Mutational analysis of a nanobody designed against 8-oxo-dGTP diphosphatase

A phenylalanine on a helix of the Erwiniaceae 8-oxo-dGTP diphosphatase marked the site studied here, where a designed nanobody (VHH) approached it with all three CDRs. All structures and effects were computational: prediction, not an assay, decided each outcome.

Target sequence: MRKNSVSDFEFTGVKLALIYRDKIVVIRRDNNPNIPYPDMYDVTGGTREGNETPMECAFREAREELNLSLTSELVIWMKNYSDHPQGYFMVCNIERYHVDSMRLGNEGQYISLMDLNNFLKSENVVPFVKARLNDYITS

Starting nanobody: EVQLVESGGGLVQAGGSLRLSCAASGSILNALDVGWYRQAPGKQRVVVASILSSGIPFYSNSVKGRFTISRDNAKNTVYLQMNSLKPEDTAVYYCWLQRDFSTNYWGQGTQVTVSS

Predicted complex (target, then binder):
Amino acid sequence: MRKNSVSDFEFTGVKLALIYRDKIVVIRRDNNPNIPYPDMYDVTGGTREGNETPMECAFREAREELNLSLTSELVIWMKNYSDHPQGYFMVCNIERYHVDSMRLGNEGQYISLMDLNNFLKSENVVPFVKARLNDYITS
Amino acid sequence: EVQLVESGGGLVQAGGSLRLSCAASGSILNALDVGWYRQAPGKQRVVVASILSSGIPFYSNSVKGRFTISRDNAKNTVYLQMNSLKPEDTAVYYCWLQRDFSTNYWGQGTQVTVSS
Repeated sequence: MRKNSVSDFEFTGVKLALIYRDKIVVIRRDNNPNIPYPDMYDVTGGTREGNETPMECAFREAREELNLSLTSELVIWMKNYSDHPQGYFMVCNIERYHVDSMRLGNEGQYISLMDLNNFLKSENVVPFVKARLNDYITS
Repeated sequence: EVQLVESGGGLVQAGGSLRLSCAASGSILNALDVGWYRQAPGKQRVVVASILSSGIPFYSNSVKGRFTISRDNAKNTVYLQMNSLKPEDTAVYYCWLQRDFSTNYWGQGTQVTVSS
């Protein structure tokens, strides 16, 4: 049997890049020295709860952090990496109505739409997010 | 629980070199990211360099070309080779390991002082 019998069972978290045209949805991480990558630019995502699938986890995090209700047809790319099999990285194309409805939830300083090229060039982006997004861009 | 112990800090003249080491009490093999932050007096702790589980390194623009990060998974150790040191590199350097998206660990830090 293929990948999803082991990888889905063992994963602990997801990250989800939301792309609108040439922009990416960015969350500015809290400036709290006790969290990973404080005060850096990130994408939505977080830790698995219960027995969620990777998609269920990603959609719950988007609801909680951005007040967005996403559906599976919006996911255009998903990858689990053998060097960190407990994590998934996903990319969604979102629509204008998602952009218009987004609201910051309980975590992070603010949300913004950032030019994708500027995001990829910024040294203030969480490094593994930048690496994963570059992988998508060049795939 | 992972404990991180830094070594290799000290006083060095501008233009000199230092090599920092960070020994981890547990496996770093599948850690999402490991690396080094630094905190200069009166400033926030900022990333210097990190190296992903895949081996892909990242460097802040201020150190790119001068510093080299590496990891030895068999020894559970991360290294930072610092060349062409400048007074602006003076800071406490912290080893850091991120296990997954929400769990990270910090060392206690080692002082690097670059005199002119």

Numbering is sequential along each chain and follows no antibody scheme. Around that phenylalanine, Phe128, the target presented loops carrying Asn34 to Tyr37 and Ser82 to Gln86. All mutations were in the binder, and each candidate was compared with the template, the best design up to that point.

(1) Ser53Glu replaced a CDR2 serine that packed against target Asp83 and hydrogen-bonded to its side chain and backbone. The candidate was predicted to perform far worse than the template. No reliable pose emerged. A longer, negatively charged side chain would probably repel the aspartate while forfeiting the hydroxyl that bonded to it.

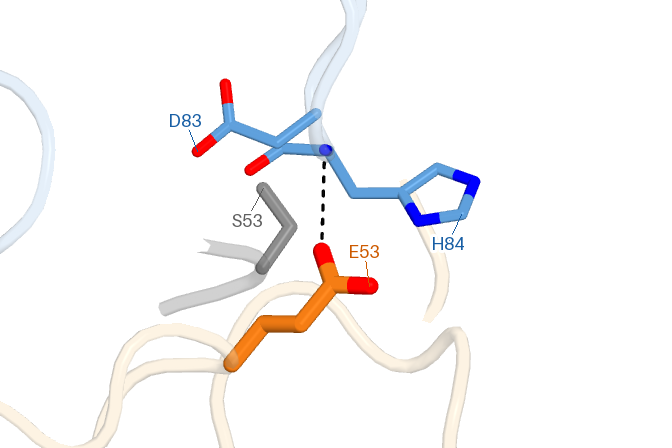
Ser53Glu beside target Asp83 and His84, with the old side chain in gray, the new one in orange and target residues in blue. These views use one predicted model apiece and draw its polar contacts as dashes; the description keeps to bonds found in a majority of the models.

(2) Leu32Trp and Leu52Val changed two leucines, in CDR1 and CDR2, that lay against target Phe128; Leu32 also touched target His84. With both installed, the nanobody was expected to be a far inferior binder. It could not be placed with confidence. Tryptophan may have been too bulky or valine too short to reach the ring, but their effects were not separated.

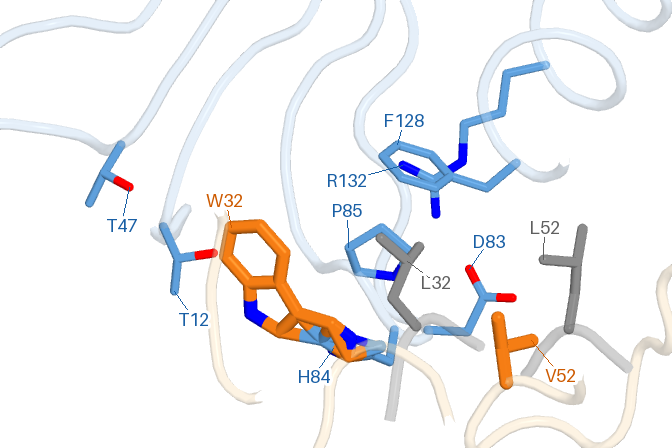
Leu32Trp and Leu52Val near target His84, Phe128 and Arg132.

(3) Ser53Thr added a methyl group to the serine bonded to target Asp83. The prediction was a large impairment, and the binding mode was uncertain. Because threonine retains a hydroxyl, the result suggested that the position had little room for a branched side chain.

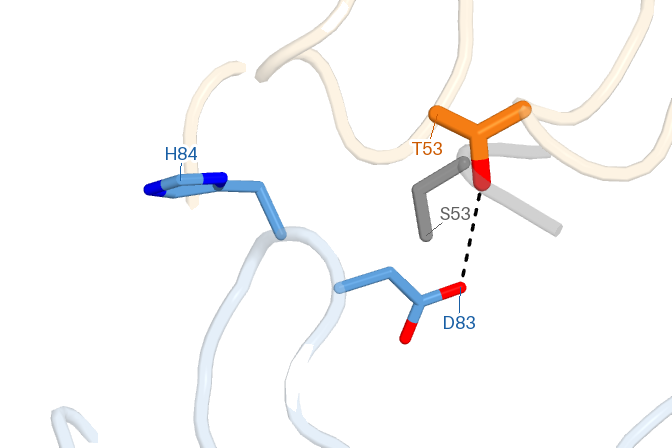
Ser53Thr beside target Asp83 and His84.

(4) Leu29Ser altered a CDR1 residue that only grazed target Asp83, and Asn104His a CDR3 residue resting on target Pro36. Scoring suggested better binding, and the candidate became the template. Ser29 remained peripheral, whereas His104 covered target Ile35 as well as Pro36. Binder Leu52 also reached target Pro127, and binder Asn61 lost a hydrogen bond to target Glu123. A flat imidazole plausibly suited the nonpolar Ile35–Pro36 surface, although neither mutation was tested alone.

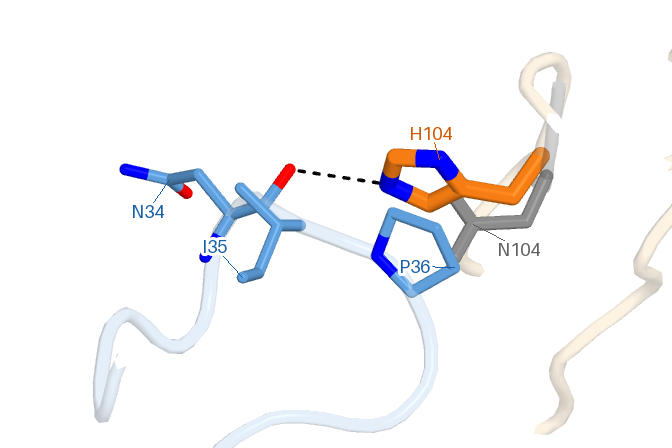
Asn104His beside target Asn34, Ile35 and Pro36.

(5) Ser53Ile removed the hydroxyl bonded to target Asp83, while Asp100Val changed a CDR3 residue in marginal contact with target Thr12 and His84. Modelled against the target, this candidate performed far worse than the template and gave no dependable pose. Isoleucine is branched and cannot donate a side-chain hydrogen bond, so the result fitted the earlier mutations of Ser53. A contribution from Val100 could not be excluded.

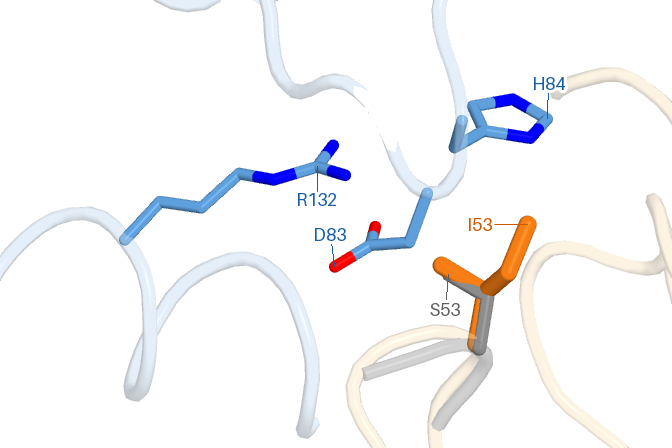
Ser53Ile, laid onto the earlier design's pose, near target Asp83, His84 and Arg132.

(6) Ser102His replaced a CDR3 serine hydrogen-bonded to target Thr47. The nanobody was predicted to be an equivalent binder, and the template was retained. His102 gave up that bond and leaned on target Gly46, while binder Ser54 gained a backbone hydrogen bond to target Asp83. Either the new contacts compensated, or the bond to Thr47 had contributed little.

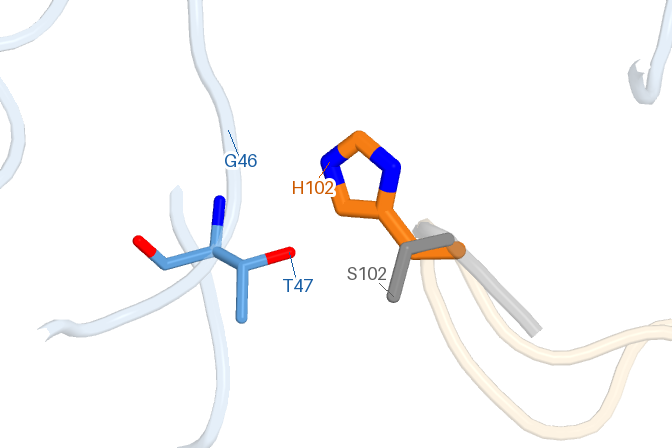
Ser102His beside target Gly46 and Thr47.

(7) Asn30Tyr and Leu32Ile both fell in CDR1, where Asn30 made a backbone hydrogen bond to target His84 and Leu32 packed against target His84 and Phe128. The computed outcome was a large improvement, and both mutations entered the template. Tyr30 spread across target Phe9, Asp83 and Pro85, with backbone hydrogen bonds to His84 and Gln86. Ile32 kept the leucine's partners, and binder Gln98 lost contact with target Pro36. The broad aromatic contact was the likelier source of the gain, but a better fit of isoleucine may also have mattered.

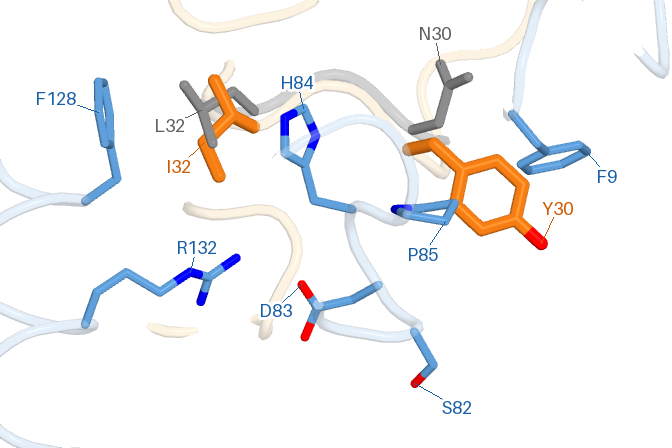
Asn30Tyr and Leu32Ile among target Phe9, Asp83, His84, Pro85 and Phe128.

(8) Gln98Leu changed a CDR3 glutamine that lay against target Tyr37. The model suggested better binding, and the mutation was carried forward. Leu98 contacted both Pro36 and Tyr37 of the target. Binder His104 gained packing on target Ile35 and a hydrogen bond to the backbone of target Asn34, although some framework contacts were lost. Leucine probably matched the proline and tyrosine rings better than a polar amide, which is costly to bury without a bonding partner.

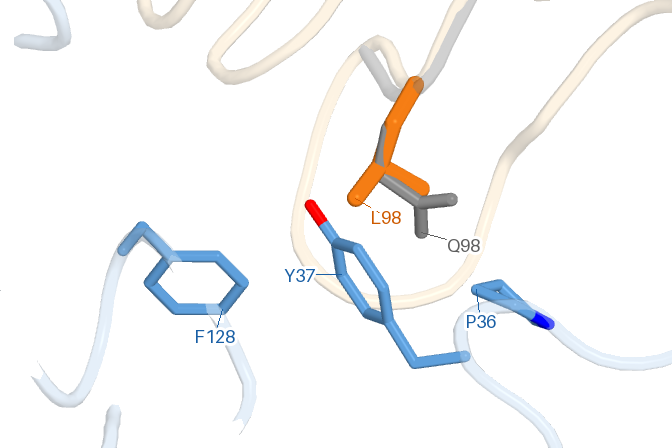
Gln98Leu near target Pro36, Tyr37 and Phe128.

(9) Ser102Gly removed the side chain bonded to target Thr47. It was paired with His104Tyr, at a residue that bonded to the backbone of target Asn34 and covered Ile35 and Pro36. The candidate was predicted to perform worse than the template and was set aside. Gly102 hardly reached Thr47, and Tyr104 kept the bond and the Pro36 contact but left Ile35. Either loss might have contributed, as might the added flexibility of glycine.

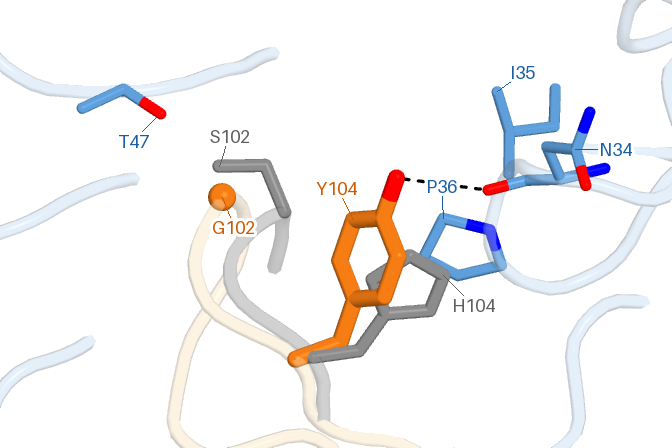
Ser102Gly and His104Tyr near target Asn34, Ile35, Pro36 and Thr47.

(10) Phe58Ser removed a CDR2 ring resting on target Pro127, and Ser102Arg replaced the hydrogen-bond partner of target Thr47. An equivalent binder was expected from the model, so the template stood. Ser58 only brushed Pro127, and Arg102 made slight contact with target Pro36 and Thr47. Unless opposing effects cancelled, neither original side chain supplied much of the predicted affinity.

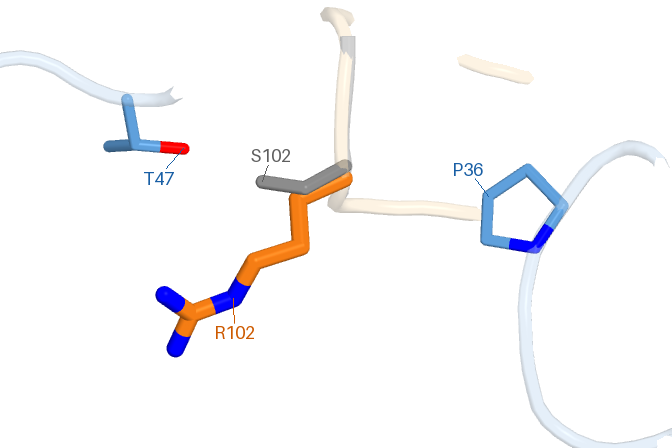
Ser102Arg beside target Pro36 and Thr47.

(11) Ala31Leu enlarged a CDR1 residue at the fringe of target His84. Asp33Asn neutralized a nearby aspartate that packed against target Tyr37 and hydrogen-bonded to it. Together they were predicted to impair binding severely. The pose shifted, and neither new residue held a stable contact. Binder Leu52 left target Pro127, and binder Arg99 lost its backbone hydrogen bond to target Gln86. An amide accepts a tyrosine's hydrogen bond less strongly than a carboxylate, and leucine may have disturbed CDR1; either could have displaced the binder.

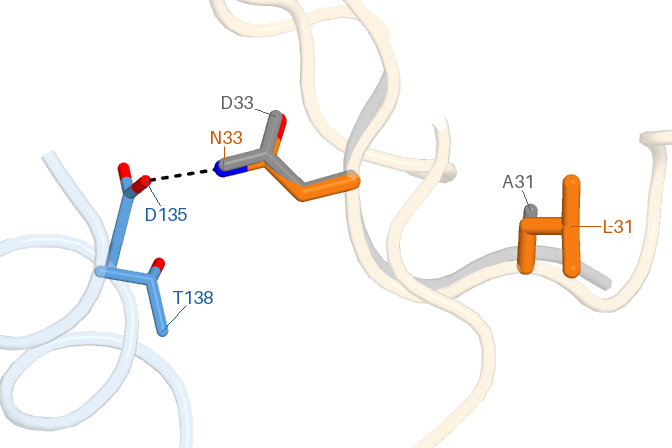
Ala31Leu and Asp33Asn, with the old binder laid onto the new pose and target Asp135 and Thr138 drawn.

(12) His104Tyr, now made alone, replaced the histidine that met target Asn34, Ile35 and Pro36. Scoring suggested poorer binding, and histidine was kept. Tyr104 preserved the hydrogen bond to the Asn34 backbone and packed against all three residues, so the contacts did not explain the decline. The result did imply that this mutation could have accounted for the outcome of candidate 9 without any cost from Gly102.

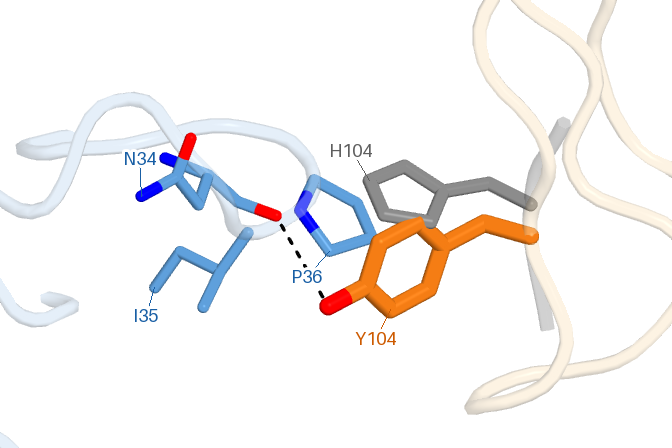
His104Tyr beside target Asn34, Ile35 and Pro36.

(13) Phe58Arg and Ser102Val revisited the residues facing target Pro127 and Thr47, respectively. In the prediction, the candidate performed on par with the template, which was unchanged. Arg58 lay against target Tyr37 and Pro127, Val102 only skimmed target Pro36 and Thr47, and binder Tyr30 lost its backbone bond to target Gln86. Both mutated positions again appeared tolerant of very different chemistry.

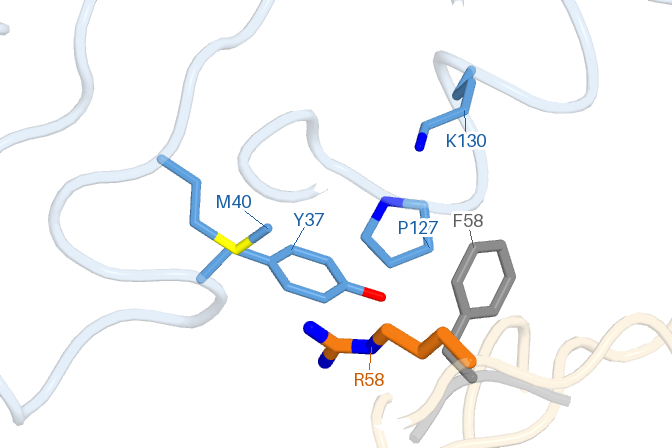
Phe58Arg among target Tyr37, Met40, Pro127 and Lys130.

(14) Tyr30Phe removed the hydroxyl from the ring covering target Phe9, Asp83 and Pro85, and Asp33Thr replaced the carboxylate bonded to target Tyr37. The nanobody was predicted to be an inferior binder, and neither mutation was adopted. Phe30 lost Phe9 but kept its other contacts. Thr33 still hydrogen-bonded to Tyr37 but no longer packed against it. The shorter reach of both side chains was a plausible cause, as was the lost charge, but the pairing left their shares unknown.

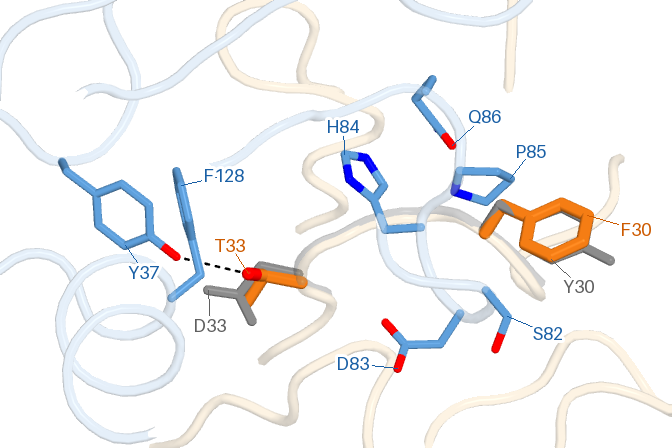
Tyr30Phe and Asp33Thr near target Tyr37, Asp83, Pro85 and Gln86.

(15) Ser54Tyr enlarged a CDR2 serine that scarcely met target Asp83. The computation indicated a probable impairment, and the template was retained. Tyr54 packed against target Asp83, Ala131 and Arg132 and hydrogen-bonded to Arg132. These added contacts did not account for the result, although the ring may have crowded the adjacent pairing of binder Ser53 with Asp83.

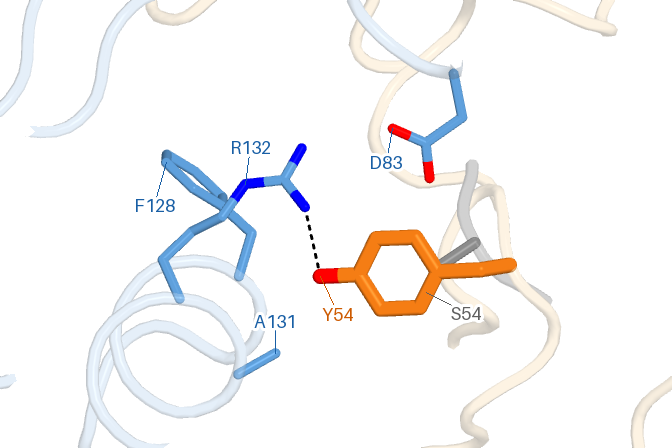
Ser54Tyr among target Asp83, Phe128, Ala131 and Arg132.

The best design overall was candidate 8, carrying Leu29Ser, Asn30Tyr, Leu32Ile, Gln98Leu and Asn104His. It was predicted to bind far better than the starting nanobody, with a confidently modelled interface.

Final nanobody: EVQLVESGGGLVQAGGSLRLSCAASGSISYAIDVGWYRQAPGKQRVVVASILSSGIPFYSNSVKGRFTISRDNAKNTVYLQMNSLKPEDTAVYYCWLLRDFSTHYWGQGTQVTVSS

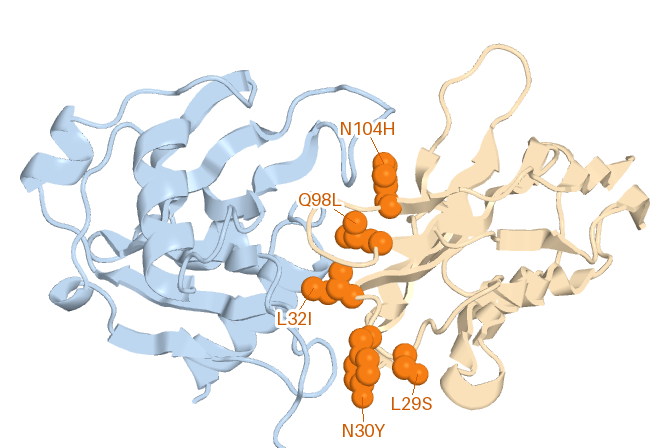
The whole final complex, with the target in pale blue, the binder in pale orange and side chains differing from the start as orange spheres.

The predictions favored a binder that covered the target's rings with closely fitting side chains. Binder Ile32, Leu52 and Phe101 surrounded target Phe128, while Tyr30 extended over target Phe9 and Pro85. On the target's Asn34–Tyr37 loop, the preferred arrangement placed nonpolar Trp96 and Leu98 against the rings, Asp33 in a hydrogen bond with Tyr37, and histidine rather than tyrosine at position 104. Target Asp83 was best met by the small, unbranched hydroxyl side chain of Ser53. Trp96, Phe101 and framework Lys64, which formed a salt bridge with target Glu123, were never mutated, so their importance remained untested.

Binder positions 58 and 102 appeared permissive. The predictions argued against larger or acidic residues at position 53 and against tyrosine at 54 or 104, even where it added contacts. They also disfavored Leu32Trp with Leu52Val, Ala31Leu with Asp33Asn, and Tyr30Phe with Asp33Thr, each tested only as a pair.